Student: Which surface of the target does this nanobody cover? The target is an ABM domain-containing protein from Actinomycetes.

Target sequence: MIIVAGHLKIATGSREDFLERSLDAIGTARTAPGCLDYSVSPDPIDVDRVNVCEIWRDADALEAFRGSGIDDAQGLLVVAAAVGQFDVN

Starting nanobody: QVQLVETGGGLVQAGGSLRLSCATSGFDLSSRAMGWYRQAPGKERELVASITKDDGINYADSVKGRFTISRDNAKNTISLEMNSLKPDDTAVYYCNIPASRYLWQPNWGQGTQVTVSS

The two are predicted to dock like this:
Amino acid sequence: MIIVAGHLKIATGSREDFLERSLDAIGTARTAPGCLDYSVSPDPIDVDRVNVCEIWRDADALEAFRGSGIDDAQGLLVVAAAVGQFDVN
Amino acid sequence: QVQLVETGGGLVQAGGSLRLSCATSGFDLSSRAMGWYRQAPGKERELVASITKDDGINYADSVKGRFTISRDNAKNTISLEMNSLKPDDTAVYYCNIPASRYLWQPNWGQGTQVTVSS
């Protein structure tokens, strides 16, 4: 079981745009084989912070979801990250 | 292995110009968006300019009309031409590829220092 969790810092004034661009990825991930949980959420305290939590059955399921067709426009908005990946035996 | 090396920074007087260069390797530059970012002392890093694989360009309001981003896929290079520089443009400048769902961690290099004196 793989857990991906932590937070992102989003370019000032762009968190709503980041979250709107996340909706398709959330919907796709939650129907993907081996996805156990997937969330991308605004932080209630820091207006530029987004919290991420992903749980995958195994590394193959996670890798199959992460493809080259990811929306680069969303990725440009990320200016810092503190996200870990944990293998849970 | 993705590598990004920023050059072209330096000390310049207000109203002056600089051209930054980002040498890229380890990925297909023609298939990705790229961004120029800057971080002033005591401030958070900000996105300054971006260019998509289809040459769609965006600028931060603070630099619009003064900065020009360009891409040369044959040379694996992204450039930032900075004109009419102001003391507020003083920062370390970084190029980077967009973060991805797997690589949420942006991989920041050393950057290149730009200092604009009054």

Tutor: It covers the target's stretch from Asp72 to Val83, plus nearby Leu8, Phe18 and Arg66, mainly with CDR3 and framework residues. Numbering is sequential along each chain, without an antibody scheme. All structures and outcomes here are predictions, not measurements.

Student: The first mutant changes the binder's Ser50 to Phe and Pro98 to Tyr. Both originals touch the target's Leu76, and Pro98, in CDR3, also meets Asp72 and Gly75.

Tutor: It is strongly disfavored by the calculation. No reliable pose emerges; the rings may crowd a close fit.

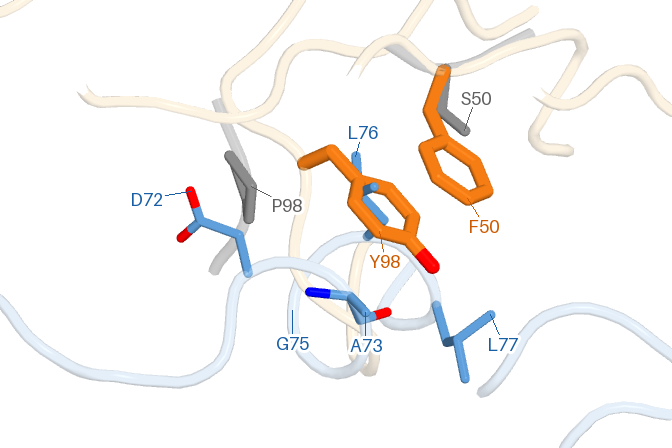
Pro98 to Tyr and Ser50 to Phe, overlaid on the earlier pose near target Gly75 and Leu76, with old side chains gray, new ones orange and target residues blue. Each close-up shows one of several predicted models, with close polar atoms joined by dashes; the text follows the consensus of the predictions, so the two can differ.

Student: What about Gly56 to Ser and Tyr102 to Arg? Gly56, in CDR2, has no stable partner; Tyr102, in CDR3, lies against the target's Arg66.

Tutor: Predicted binding is improved, making this the baseline. Arg102 forms a salt bridge with the target's Glu63 and hydrogen-bonds to its Gly67 backbone, perhaps outweighing repulsion from Arg66. Ser56 still has no partner.

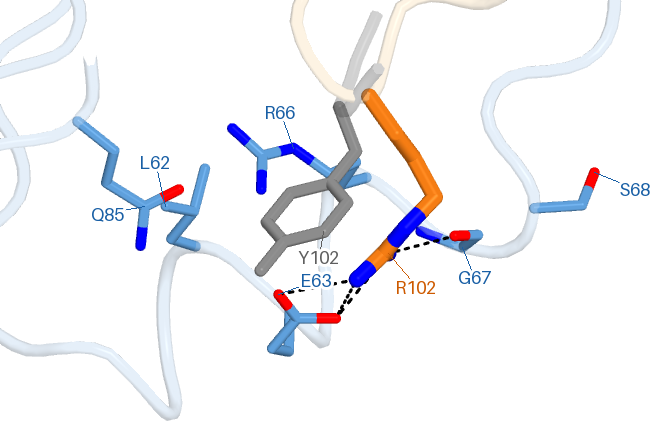
Tyr102 to Arg beside target Glu63, Arg66 and Gly67.

Student: And Asp54 to Ser with Leu103 to Ser? Asp54, in CDR2, makes no lasting contact, while Leu103 grazes the target's Arg66 and Val83.

Tutor: That ranks lower. Neither serine engages the target, and the binder's Arg32 loses its salt bridge to the target's Asp72, possibly an indirect cost.

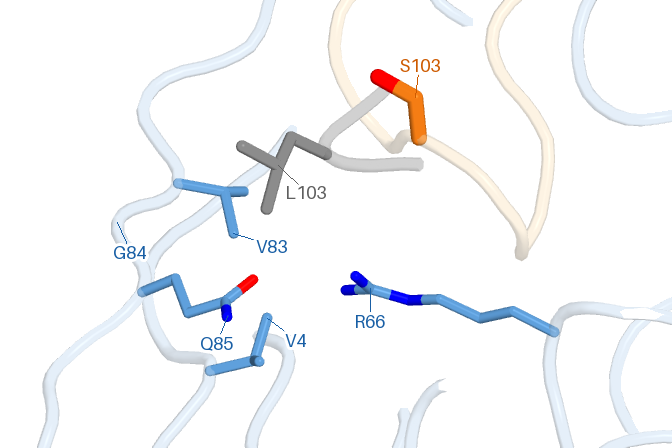
Leu103 to Ser near target Arg66 and Val83.

Student: Suppose Gly35 goes to Asp and Gln105 to Ala. They lightly touch the target's Leu76 and its Ala81 and Val83, respectively.

Tutor: By the model, this is far less likely to bind, and its placement is uncertain. Burying a charge beside leucine could be costly, though either swap may be responsible.

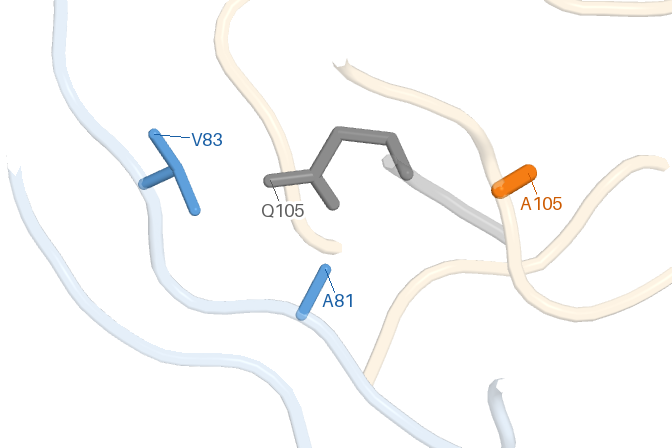
Gln105 to Ala near target Ala81 and Val83.

Student: How about Ala33 to Leu and Pro98 to Arg? Ala33, in CDR1, hydrogen-bonds through its backbone to the target's Asp72, which Pro98 also touches.

Tutor: It ranks far lower, with no dependable pose. Again, bulk near this stretch of the target may be the obstacle.

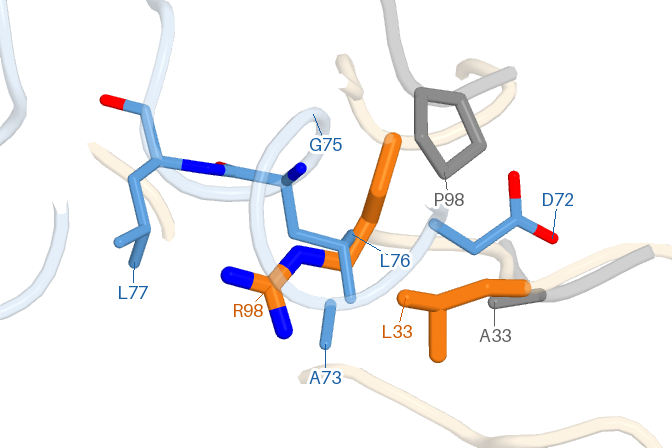
Pro98 to Arg and Ala33 to Leu, overlaid on the earlier pose near target Asp72 and Leu76.

Student: Then Ala33 to Phe with Arg101 to Pro? Arg101 pairs backbones with the target's Gly69, and Ala33 sits against its Asp72.

Tutor: Predicted binding is reduced. The pose moves, putting Phe33 on the target's Asp72, Ala73 and Leu76, and Pro101 on its Ala25, Asp71 and Gln74. That packing apparently fails to repay losses such as the binder's Arg32 salt bridge.

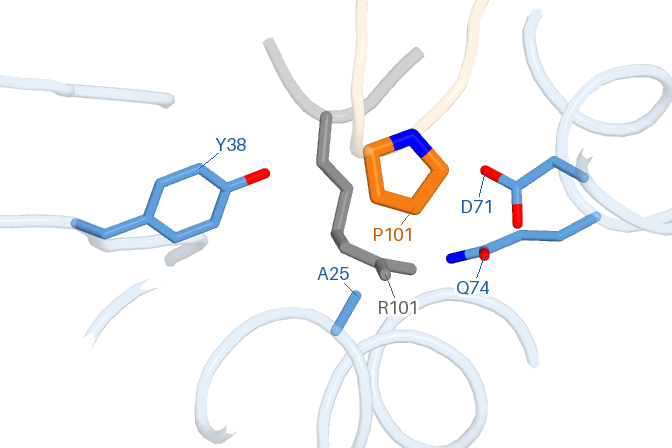
Arg101 to Pro near target Ala25, Tyr38, Asp71 and Gln74, with the old binder overlaid on the new pose.

Student: Now Leu103 to Asn and Pro106 to Gly, both in CDR3. Leu103 brushes the target's Arg66 and Val83; Pro106 skims its Val79 to Ala81.

Tutor: The calculation favors this, so both swaps join the baseline. Neither new residue holds a steady contact, but the binder's Arg101 gains hydrogen bonds to the target's Arg66 and Ser68. Perhaps a more flexible loop settles better.

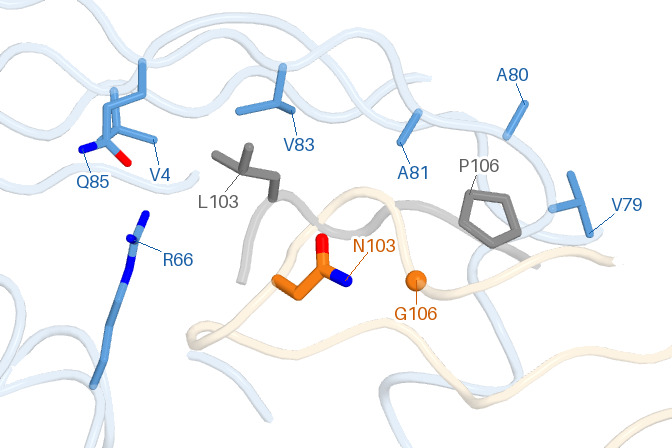
Leu103 to Asn and Pro106 to Gly near target Arg66, Ala80 and Val83.

Student: What if Gly106, with no regular partner, returns to Pro, alongside Pro98 to Ala? Pro98 still rests on the target's Asp72, Gly75 and Leu76.

Tutor: A weaker binder is expected. Pro106 packs against the target's Val78 to Ala80, but Ala98 misses Asp72 and the binder's Arg32 salt bridge disappears. Moving the proline may misposition the loop.

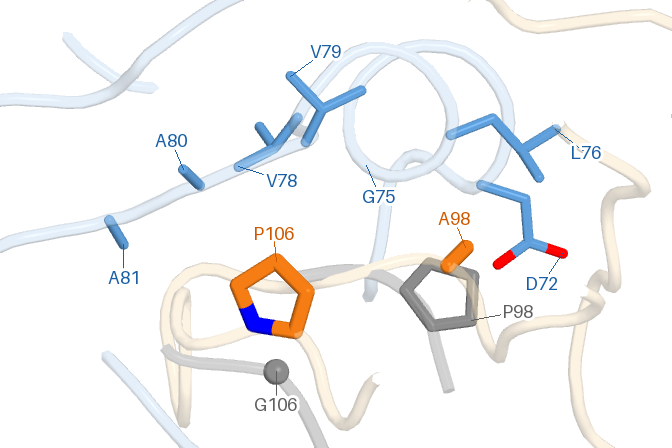
Pro98 to Ala and Gly106 to Pro along target Gly75, Leu76 and Val78 to Ala80.

Student: Consider Ala33 to Ser and Trp104 to Leu. Ala33 contacts the target's Asp72; Trp104, in CDR3, nestles against its Leu8, Phe18 and Val83 and hydrogen-bonds to its Glu54.

Tutor: This is expected to be a much stronger binder and becomes the baseline. The pose shifts: Ser33 hydrogen-bonds to the target's Asp71, and Leu104 packs on its Val52. The binder's framework residues Tyr37, Glu44 and Arg45 gain hydrogen bonds to the target's Val78, His7 and Ala81, respectively. A smaller hydrophobic anchor and an added hydroxyl may together allow this reseating.

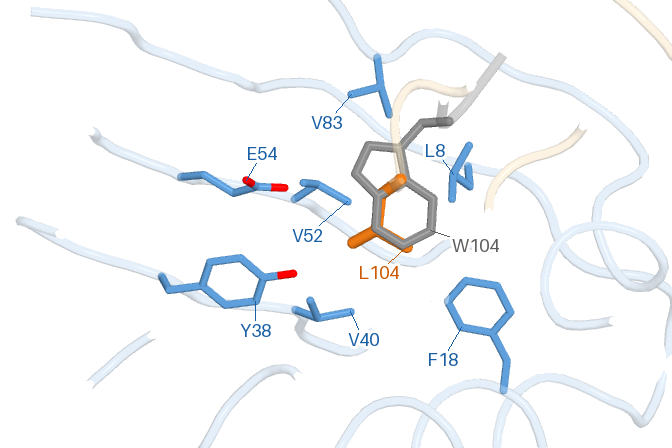
Trp104 to Leu among target Leu8, Phe18, Val52 and Glu54.

Student: From there, Ser33 to Glu and Leu104 to Ile? That replaces the partners of the target's Asp71 and Val52.

Tutor: The mutant is disfavored by the calculation. Ile104 adds packing on the target's Leu8, Phe18 and Val40, but Glu33 rests on its Leu76 instead of bonding to Asp71. A carboxylate probably suits this acidic loop poorly.

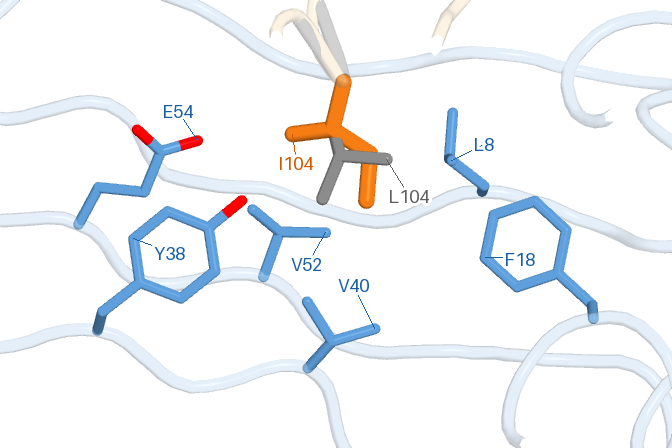
Leu104 to Ile among target Leu8, Phe18, Val40 and Val52.

Student: And Ala99 to Asn with Leu104 to Ala? Ala99, in CDR3, shares a backbone hydrogen bond with the target's Gly75, while Leu104 sits on its Val52.

Tutor: Predicted binding is sharply reduced. The binder shifts, Asn99 loses the Gly75 bond, and Ala104 meets the target's Val83 instead. Alanine may be too short an anchor, or asparagine may disturb the backbone pairing.

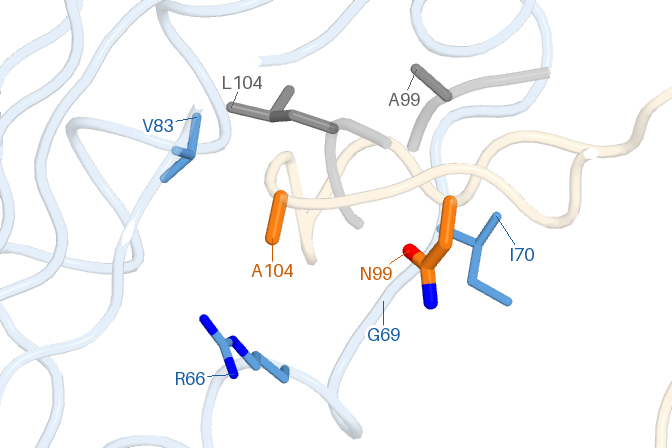
Leu104 to Ala and Ala99 to Asn near target Arg66, Ile70 and Val83, with the old binder overlaid on the new pose.

Student: At those same Gly75 and Val52 contacts, what about the binder's Ala99 to Leu and Leu104 to Phe?

Tutor: It ranks much lower. Phe104 packs broadly, including on the target's Leu8, Phe18 and Val40, yet Leu99 loses the Gly75 bond and the binder's Ser33 leaves Asp71. Extra hydrophobic contact seems unable to replace those bonds.

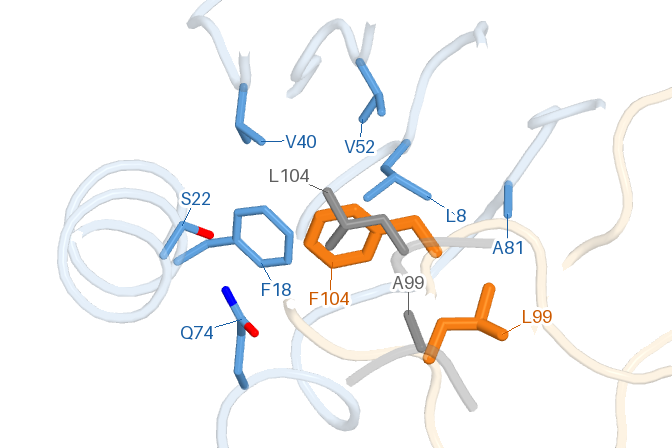
Leu104 to Phe and Ala99 to Leu among target Leu8, Phe18, Val52 and Gln74.

Student: Take Ser100 to Pro with Leu104 to Phe. Ser100 only skirts the target's Ile70, Asp72 and Gln74, and Leu104 contacts its Val52.

Tutor: The model makes binding much less likely. In a shifted pose, Phe104 reaches the target's Leu8, Phe18 and Val78, Pro100 just grazes Ile70, and the binder's Ser33 slips to Asp72. Ring bulk or backbone stiffness could be responsible.

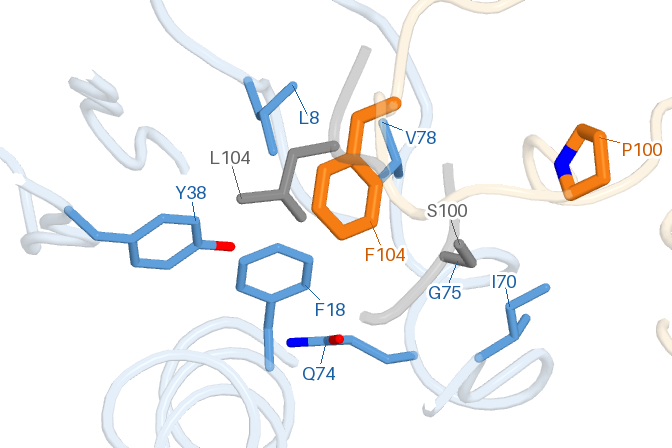
Leu104 to Phe and Ser100 to Pro near target Phe18, Ile70 and Val78.

Student: How does Ala99 to Asn fare with Arg102 to Asp? Ala99 bonds to the target's Gly75; Arg102 now packs on its Phe65 and bonds to that backbone.

Tutor: The calculation heavily disfavors it. The pose changes and both bonds vanish, leaving Asn99 on the target's Ile70 and Asp102 on its Arg66. Aspartate is shorter and cannot donate arginine's side-chain hydrogen bonds, which may matter more than meeting an opposite charge.

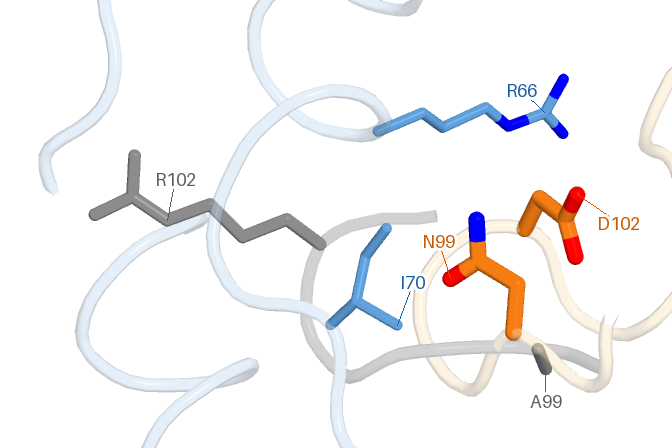
Arg102 to Asp and Ala99 to Asn near target Arg66 and Ile70, with the old binder overlaid on the new pose.

Student: What of Arg32 to Tyr and Arg101 to Met? Arg32, in CDR1, skims the target's Ser68 to Asp71. Arg101 lies against its like-charged Arg21 and Gln74, with a backbone bond to Asp72.

Tutor: This is expected to bind more weakly. Tyr32 packs on the target's Gly69 and Ile70; Met101 meets its Phe18 and Arg21 and bonds through the backbone to Asp71. The binder's Ser33 loses Asp71, plausibly outweighing any relief from repulsion.

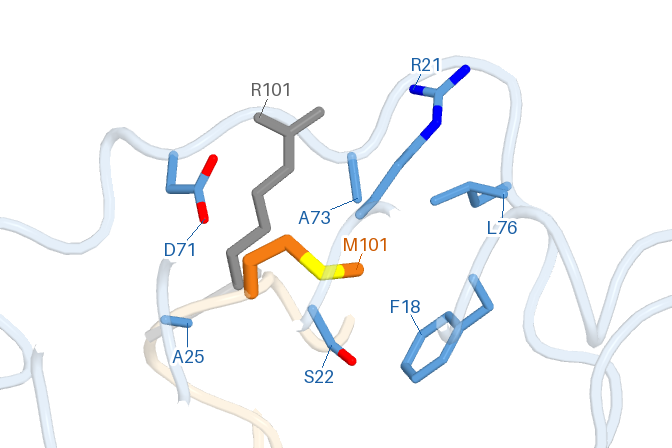
Arg101 to Met near target Phe18, Arg21 and Asp71.

Student: And Pro98 to Tyr with Leu104 to Phe, where the originals touch the target's Gly75 and Val52, respectively?

Tutor: Predicted binding is greatly reduced. Tyr98 adds the target's Leu76, and Phe104 adds its Leu8, Phe18 and Val40. But the binder's Ser33 and Tyr37 lose their bonds to Asp71 and Val78, suggesting that the rings disturb the fit.

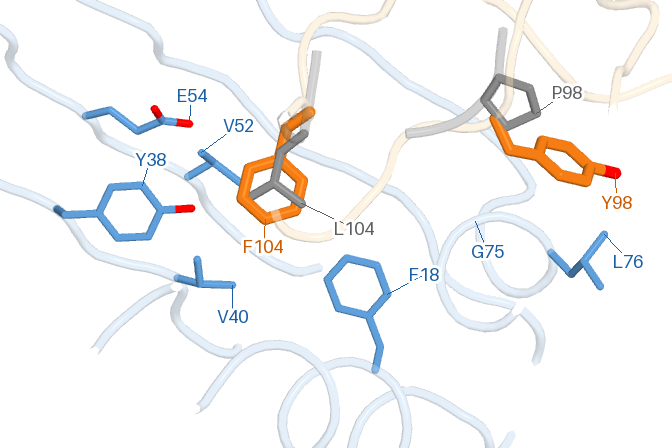
Leu104 to Phe and Pro98 to Tyr near target Phe18, Val52, Gly75 and Leu76.

Student: What happens with Thr52 to Ser and Arg101 to Asn? The binder's Thr52, in CDR2, hardly reaches the target's Leu76; Arg101 contacts its Arg21, Asp72 and Gln74.

Tutor: Predicted binding is essentially unchanged, so the baseline stays. Ser52 remains peripheral, while Asn101 packs on the target's Ala25 and keeps the backbone bond to Asp72. That bond may matter more than the side chain.

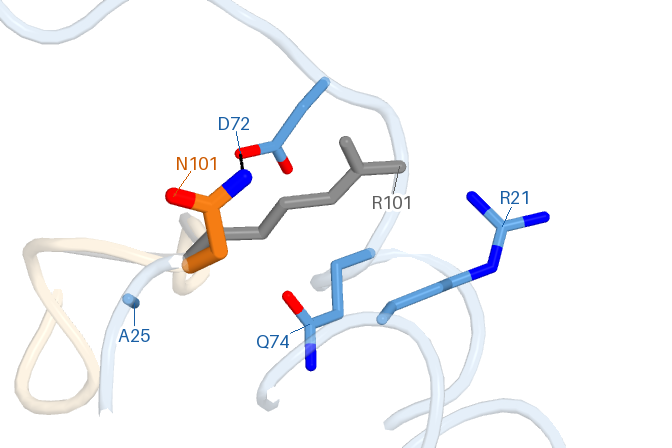
Arg101 to Asn near target Arg21, Ala25 and Asp72.

Student: Which design comes out on top?

Tutor: The one carrying Ala33 to Ser, Gly56 to Ser, Tyr102 to Arg, Leu103 to Asn, Trp104 to Leu and Pro106 to Gly. It ranks far above the start, with a confidently predicted interface.

Final sequence: QVQLVETGGGLVQAGGSLRLSCATSGFDLSSRSMGWYRQAPGKERELVASITKDDSINYADSVKGRFTISRDNAKNTISLEMNSLKPDDTAVYYCNIPASRRNLQGNWGQGTQVTVSS

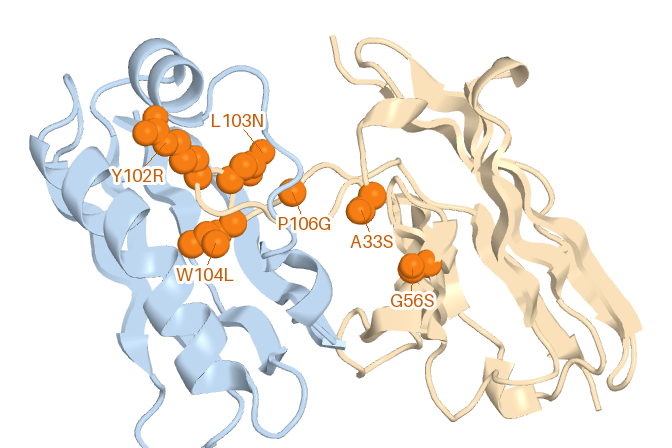
The final complex, with the target pale blue, the binder pale orange and changed side chains as orange spheres.

Student: So what does this target want from a binder?

Tutor: The swaps came in pairs, so individual roles are inferred. The predictions favor a small hydrogen-bond donor at binder position 33 for the target's Asp71, proline and alanine at 98 and 99 against its Gly75, and a medium-sized hydrophobic residue at 104 on its Val52. They also favor arginine at 102 by the target's Phe65, and retain asparagine at 103 and glutamine at 105, which end up hydrogen-bonding to its Arg66. The binder's Tyr37, Arg45 and Leu47 hold the target's backbone from Val78 to Ala81, while its Glu44 pairs with the target's Lys9. Position 101 tolerates asparagine, with the backbone bond to Asp72 intact.

The predictions argue against bulk at 33, 98 or 99, acids at 33 or 102, and phenylalanine or alanine at 104. Above all, they disfavor extra packing that comes at the expense of this hydrogen-bond network.